Interviewer: A tryptophan on a helix, next to a long loop, marks this site on bacterial 7-carboxy-7-deazaguanine synthase.

The target sequence is: MVETFHSVQGEGFWTGSNAFFLRLGGCDVYCPWCDQKESWNAHRYPQKSLGELVEMAKDANPAMVVITGGEPLMHNLAPLTEEFKNQGLRVHLETSGAHPFTGVFDWVTFSPKTYKMPDPSIYARVNELKIVVANPEDLDWAAMQESKLSEGVIKYLQPEWNTAESKELVFNYVLRHPQWRLSLQTHKFLGVR

The starting minibinder, 63 residues long, is: LEKVFRFHSRLFTDNVEHMLREMEGASGEEKRRILREFIRSIELLIEDFIEAAEKELRREAAQ

Co-folded model of the target and the binder:
Amino acid sequence: MVETFHSVQGEGFWTGSNAFFLRLGGCDVYCPWCDQKESWNAHRYPQKSLGELVEMAKDANPAMVVITGGEPLMHNLAPLTEEFKNQGLRVHLETSGAHPFTGVFDWVTFSPKTYKMPDPSIYARVNELKIVVANPEDLDWAAMQESKLSEGVIKYLQPEWNTAESKELVFNYVLRHPQWRLSLQTHKFLGVR
Amino acid sequence: LEKVFRFHSRLFTDNVEHMLREMEGASGEEKRRILREFIRSIELLIEDFIEAAEKELRREAAQ
């Protein structure tokens, strides 16, 4: 079950990039602040064949295909991602890391959640760490996850959209810890998907 | 040491709350899967806690 849309990557390192989003249904993390609660149930999204998805992605002519969800690692991503790569498309992953890693990607954005511990297989695959911060304890979580990653991983803190104090928490932490960057949900300011 | 305990206690609580949420409306087969995944998550959490607690105890002993 999958939803697709052509938009701009609004978060993290690739902010502003032309992206074809492929949102897989199904999530077992259930974050209270989730913007995509409809993705928790895979049956809410239509079924599409791999050939159909490839054609849609090629027609969009994006800078990258972004595989997201729900939690995309609940699925075996090898067939899908291998075919996208075979077709000359660049493939990015957005994941909580809570399941064993599968698939082939050009970029992996890791957003671990305290609600389900990440699978050890994710840590060797990460290009970008992005922690959503709603309260001060999330900064301790961010530091713990940072300690498990190589120095080359790009690190972001993102204020939780519906928590007013989170912006100040993130801003002040980034000012004190220069290895961390601030991420915003720029698509929300534009009113697009 | 107290800070280490408080941090990992929060992680444990979050994992329990998540598991209970998944169990709502789940079938018997789904409940077994949910329990196995919860147990695995707690095993990983405990490994992290032990490492952090041992590191903190060594740090305190060096003062």

How do they meet?

Designer: Two binder helices lie against the target loop around Met117 and the target helix bearing that tryptophan, Trp141. Every structure and every effect on binding here is computed, not measured.

Interviewer: Leucine 45 to phenylalanine changes a residue on the binder's second helix that rests against target Met117. Is that variant worth pursuing?

Designer: No, it is predicted to bind worse. It has no reliable pose, so I can only infer that the ring is too bulky there.

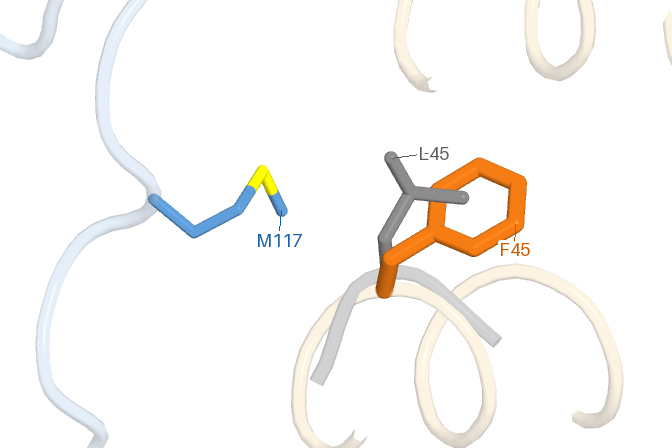
Leucine 45 to phenylalanine, with the old side chain gray, the new one orange and target Met117 blue. In every panel, a dashed line is a polar contact in that particular model; the discussion ignores those that don't recur across predictions.

Interviewer: Next door, the binder's Leu44 touches target Met117 and Pro120. What does leucine 44 to asparagine do to affinity?

Designer: It raises predicted affinity greatly, and this variant becomes the baseline. Asparagine trades those contacts for a hydrogen bond to the backbone of target Pro118, which may seat the loop differently. Elsewhere, binder Leu11 reaches target Met117, binder Asn15 meets target Tyr115, and binder Glu22 pairs with target Lys116, though contacts with target Asn135 and Asp28 are lost.

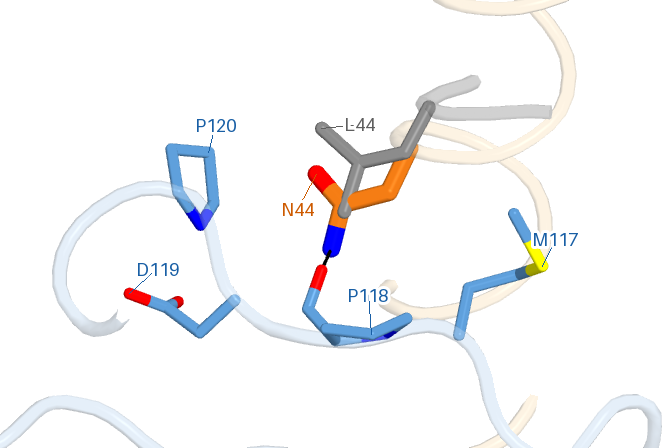
Leucine 44 to asparagine, beside target Met117, Pro118 and Pro120.

Interviewer: On the binder's first helix, Asn15 hydrogen-bonds to the backbone of target Thr114 and touches Tyr115. What would you expect from asparagine 15 to glutamine?

Designer: Probably much weaker binding. Glutamine bonds to the target backbone at both Thr114 and Met117, but leaves Tyr115, and binder Glu22 loses its salt bridge. The longer side chain may disturb a close fit despite the added hydrogen bond.

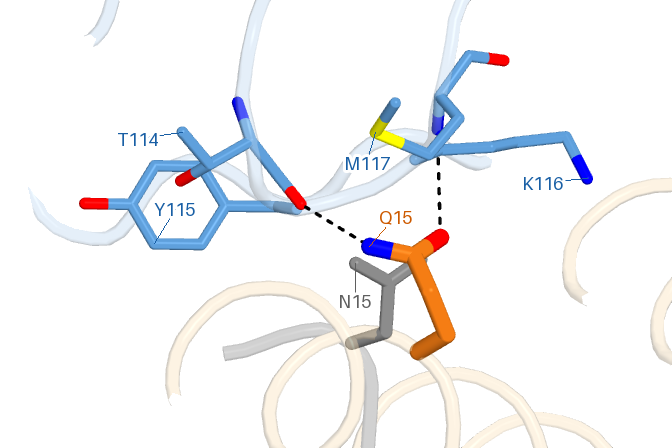
Asparagine 15 to glutamine, with target Thr114, Tyr115 and Met117.

Interviewer: Binder Leu11 lies against target Thr114, Met117 and Trp141, while binder Arg33 grazes target Met74. Say whether leucine 11 to serine with arginine 33 to isoleucine hurts or helps.

Designer: The pair hurts predicted binding badly. Serine bonds to the Thr114 backbone but gives up leucine's packing, and isoleucine makes no lasting contact. Lost hydrophobic cover on Trp141 is a plausible cause, though neither mutation is isolated.

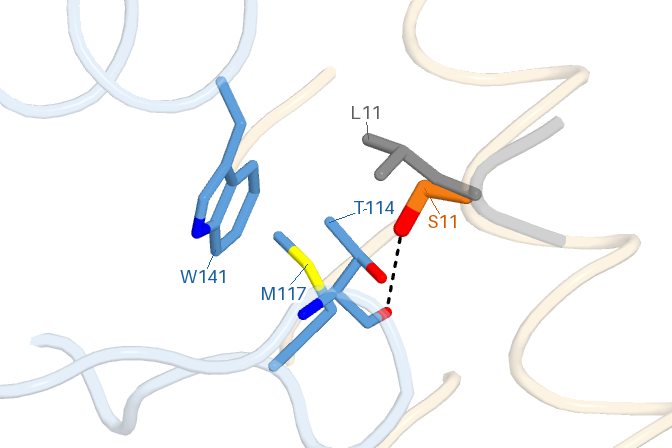
Leucine 11 to serine, facing target Thr114, Met117 and Trp141.

Interviewer: Binder Phe7 covers target Asp140, Trp141 and Met144, and binder His18 touches target Tyr115. Is phenylalanine 7 to valine with histidine 18 to isoleucine worth pursuing?

Designer: No, modelled binding is far worse, with no dependable pose. Valine may be too small for that patch, and both replacements branch at the beta carbon, which helices tend to disfavor.

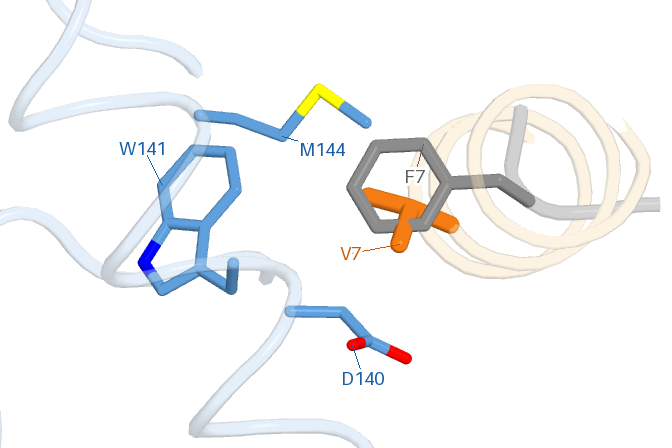
Phenylalanine 7 to valine, by target Asp140, Trp141 and Met144.

Interviewer: What does leucine 45 to isoleucine, at the binder's contact with target Met117, do to affinity?

Designer: It sharply reduces predicted affinity. Isoleucine still touches Met117, but binder Ser41 loses its hydrogen bond to that residue's backbone, and binder Asn15 leaves target Tyr115. Moving the side chain's branch point seems enough to unsettle neighboring contacts.

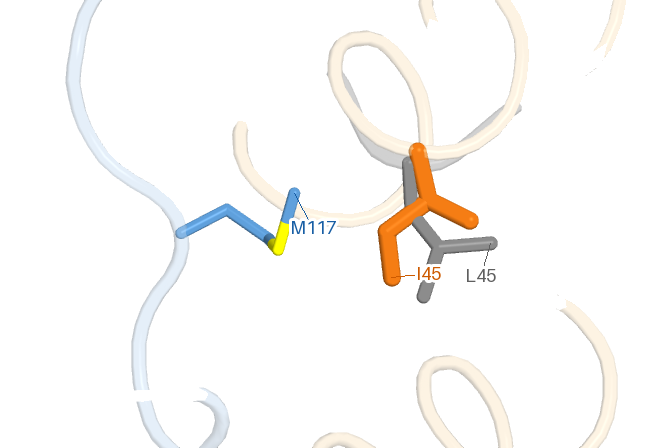
Leucine 45 to isoleucine, next to target Met117.

Interviewer: What would you expect from asparagine 15 to valine, where the binder meets the target's Thr114 backbone and Tyr115?

Designer: Probably weaker binding. Valine keeps the Tyr115 contact, but its side chain cannot hydrogen-bond, which likely matters here. Binder Asn44 also loses its bond to target Pro118.

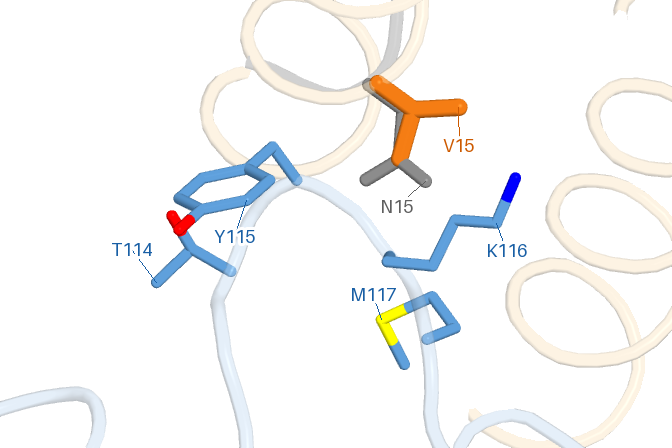
Asparagine 15 to valine, near target Thr114 and Tyr115.

Interviewer: Binder Leu11 sits between the target's loop and Trp141, and binder Glu37 touches target His99 and forms a salt bridge with Lys116. Does leucine 11 to phenylalanine with glutamate 37 to aspartate hurt or help?

Designer: It hurts, in the prediction. Phenylalanine exchanges target Met117 for Met144, and binder Phe7 comes off Trp141, perhaps through crowding. The shorter aspartate keeps the salt bridge but misses His99. Either mutation could be responsible.

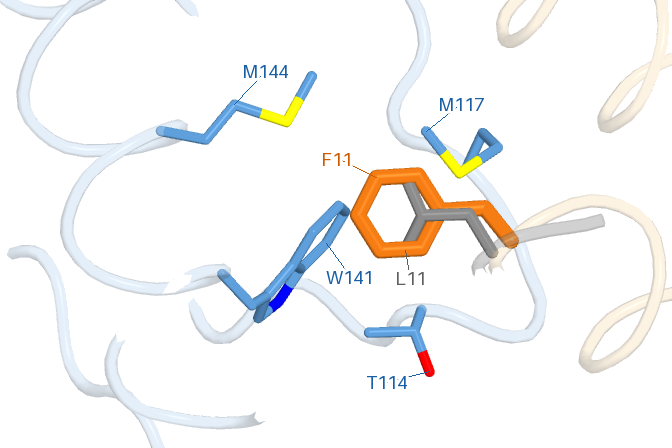
Leucine 11 to phenylalanine, among target Thr114, Met117, Trp141 and Met144.

Interviewer: Binder Arg10 lies against target Glu137 and forms a salt bridge with it. Is arginine 10 to tyrosine worth pursuing?

Designer: No, it is expected to bind far worse, and its placement is uncertain. Removing a positive charge beside an acidic target residue is a likely cost.

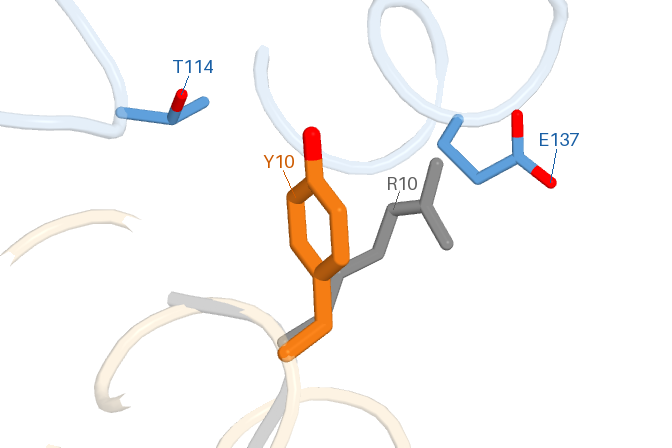
Arginine 10 to tyrosine, laid onto the baseline pose with target Thr114 and Glu137.

Interviewer: Binder His18 touches target Tyr115, and binder Ser41 bonds to the backbone of target Met117. What does histidine 18 to methionine with serine 41 to threonine do to affinity?

Designer: It greatly reduces computed affinity, and no trustworthy pose emerges. Threonine keeps a hydroxyl, but its extra methyl may crowd the loop. Losing histidine's ring could matter too.

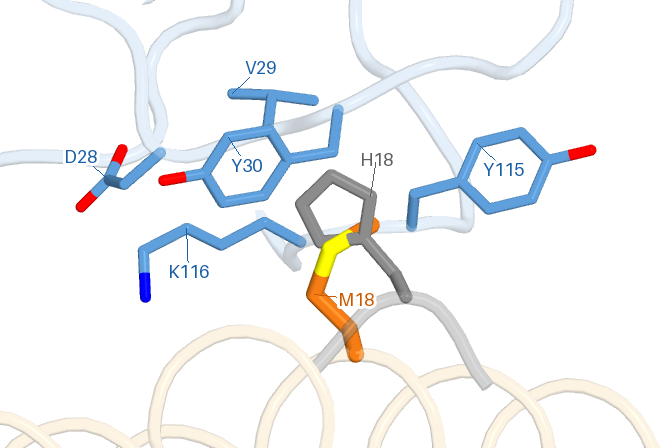
Histidine 18 to methionine, with target Asp28, Tyr30, Tyr115 and Lys116.

Interviewer: Binder Asp14 hydrogen-bonds to target Thr114 and touches Tyr115. Binder Asp48 touches target Met144 and pairs with Lys148. What would you expect from aspartate 14 to leucine with aspartate 48 to glutamate?

Designer: Probably stronger binding, and both mutations join the baseline. Leucine gives up Thr114 but offers Tyr115 a nonpolar surface. The longer glutamate keeps the salt bridge while lying against target Met117, Met144 and Lys148. Better packing at either position could explain the gain.

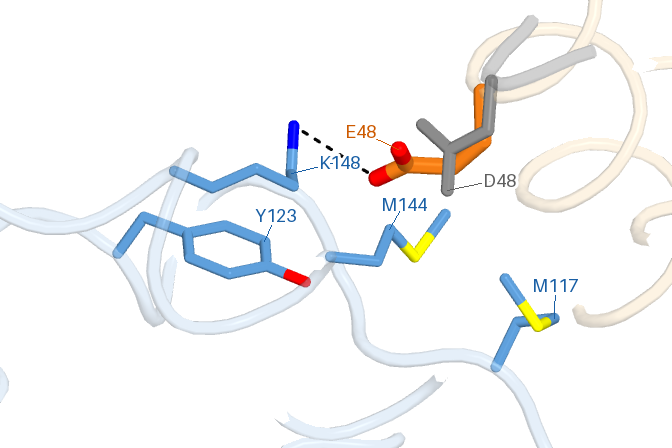
Aspartate 48 to glutamate, by target Met117, Met144 and Lys148.

Interviewer: Say whether histidine 18 to tyrosine with asparagine 44 to isoleucine hurts or helps. The histidine touches target Tyr115, and the asparagine bonds to the backbone of target Pro118.

Designer: The pair helps predicted binding, and both are carried into the baseline. Tyrosine stays against Tyr115, perhaps offering a broader ring surface, and isoleucine swaps the hydrogen bond for packing against target Met117 and Pro120. The original leucine has those same partners, so contacts alone don't explain the preferences at position 44, and neither mutation can take sole credit.

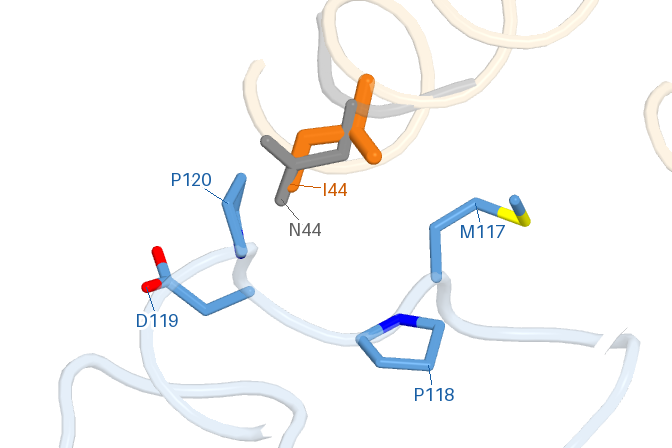
Asparagine 44 to isoleucine, beside target Met117, Pro118 and Pro120.

Interviewer: Is asparagine 15 to tyrosine worth pursuing, at the binder's contact with target Thr114 and Tyr115?

Designer: No, it is predicted to bind far worse and finds no convincing pose. A large ring probably cannot reproduce asparagine's short reach to the backbone.

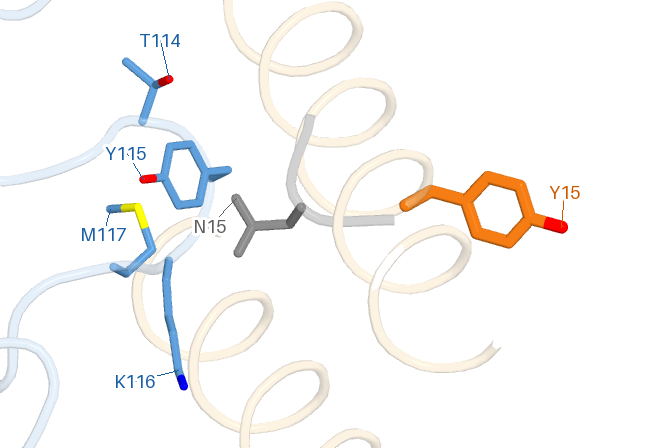
Asparagine 15 to tyrosine, overlaid on the baseline pose near target Thr114 and Tyr115.

Interviewer: Binder Ile44 rests on target Met117 and Pro120, while binder Glu48 touches target Met144 and pairs with Lys148. What does isoleucine 44 to tyrosine with glutamate 48 to leucine do to affinity?

Designer: Modelled affinity falls steeply. Tyrosine leaves Pro120 and hydrogen-bonds to target Tyr123, and the binder shifts. Leucine keeps glutamate's packing partners, while the salt bridge passes to binder Glu51. Binder Arg10 also leaves target Glu137, so the new contacts may come at the expense of the overall fit.

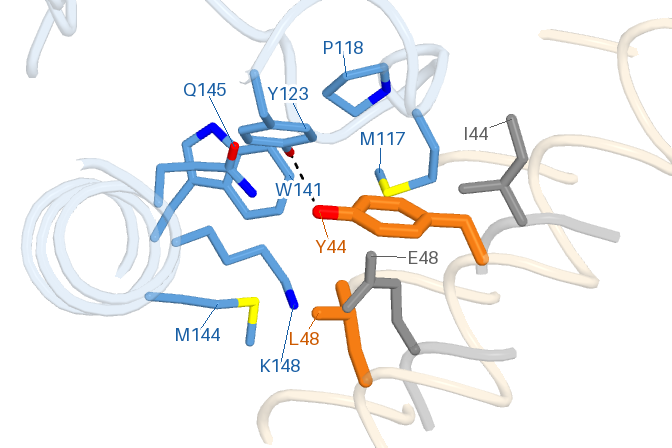
Isoleucine 44 to tyrosine and glutamate 48 to leucine, with target Met117, Tyr123, Met144 and Lys148.

Interviewer: Binder Asn15 holds target Thr114 and Tyr115, whereas binder Arg40 only brushes target Asp119 and Pro120. What would you expect from asparagine 15 to methionine with arginine 40 to isoleucine?

Designer: Probably much weaker binding, with no settled pose. Given the other variants at position 15, I suspect the loss of asparagine, though the second mutation may contribute.

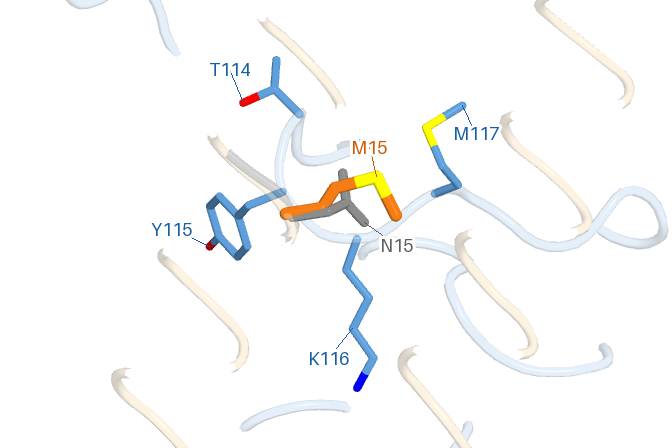
Asparagine 15 to methionine, placed on the baseline pose by target Thr114 and Tyr115.

Interviewer: Does serine 41 to valine hurt or help? That binder serine hydrogen-bonds to the backbone of target Met117.

Designer: It hurts predicted binding severely, leaving no reliable pose. Valine lacks the hydroxyl and is branched like threonine, which suggests this spot needs something both small and polar.

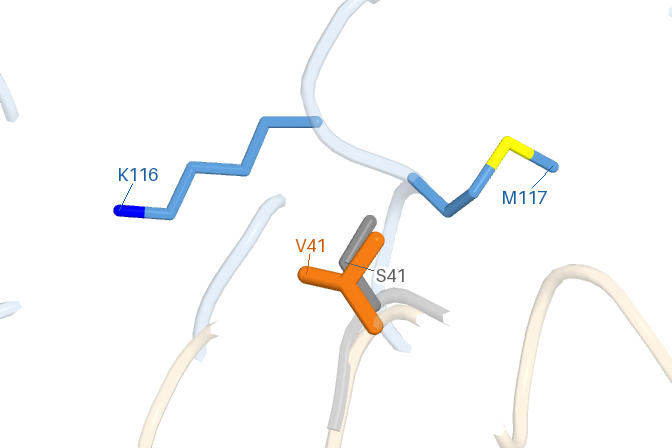
Serine 41 to valine, laid onto the baseline pose beside target Lys116 and Met117.

Interviewer: Binder Phe7 covers the target helix around Trp141, and binder Asn15 meets the target loop at Thr114. Is phenylalanine 7 to leucine with asparagine 15 to glutamine worth pursuing?

Designer: No, computed binding is far worse, and the arrangement is too uncertain to read. Glutamine alone is damaging on an earlier baseline, so this says little about leucine.

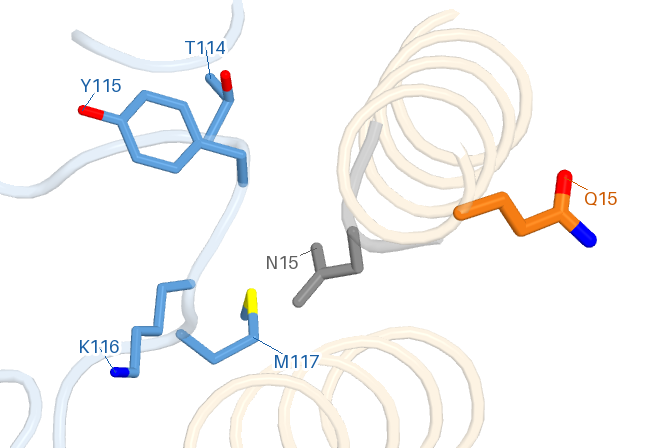
Asparagine 15 to glutamine, overlaid on the baseline pose with target Thr114 through Met117.

Interviewer: Binder Phe7 touches target Asp140, Trp141 and Met144, and binder Leu14 touches target Tyr115. What does phenylalanine 7 to methionine with leucine 14 to tyrosine do to affinity?

Designer: It reduces predicted affinity. Methionine keeps the same partners, tyrosine adds target Thr114, and binder Leu11 gains packing, although binder Glu48 leaves Met144. These contacts don't clearly explain the decline.

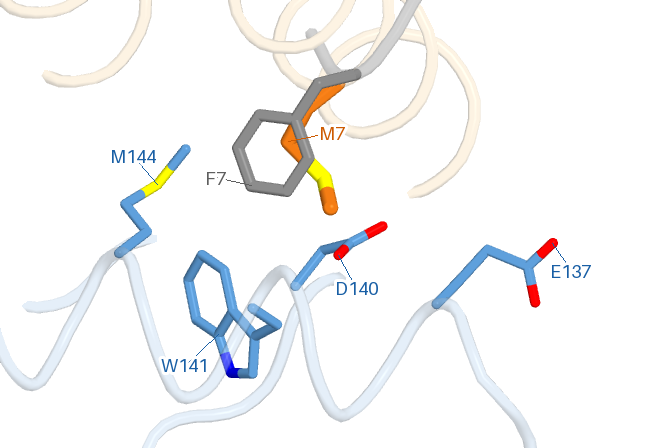
Phenylalanine 7 to methionine, facing target Asp140, Trp141 and Met144.

Interviewer: Which design comes out best overall?

Designer: The one that differs from the start by aspartate 14 to leucine, histidine 18 to tyrosine, leucine 44 to isoleucine and aspartate 48 to glutamate. It is predicted to bind far better than the starting design, with a confidently modelled interface.

Its sequence is: LEKVFRFHSRLFTLNVEYMLREMEGASGEEKRRILREFIRSIEILIEEFIEAAEKELRREAAQ

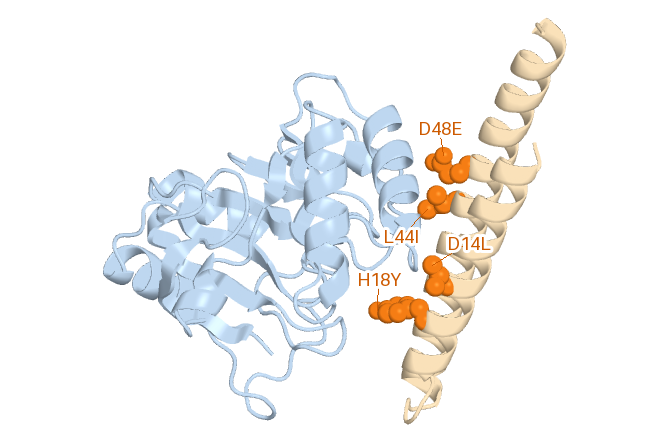
The whole final complex, with the target pale blue, the binder pale orange and side chains that differ from the start as orange spheres.

Interviewer: What does this target want from a binder?

Designer: The predictions favor short polar side chains that bond to the target loop's backbone: binder Asn15 to Thr114, and binder Ser41 to Met117. Around them, they favor well-fitted hydrophobic packing, with binder Leu45 on target Met117, binder Phe7 and Leu11 on target Trp141, and binder Leu14 and Tyr18 on target Tyr115. Of those packing positions, only 45 is varied alone. Binder position 44 can take asparagine or, alongside Tyr18, isoleucine.

They also favor complementary charges, with the binder's Arg10, Glu37 and Glu48 facing the target's Glu137, Lys116 and Lys148 respectively. They argue against replacing binder Asn15, branching at position 41, reshaping Leu45 and, less certainly, putting aromatic rings at 11 or 44. Even a conservative mutation that adds a hydrogen bond can weaken predicted binding, so judge it by what happens to the surrounding contacts too.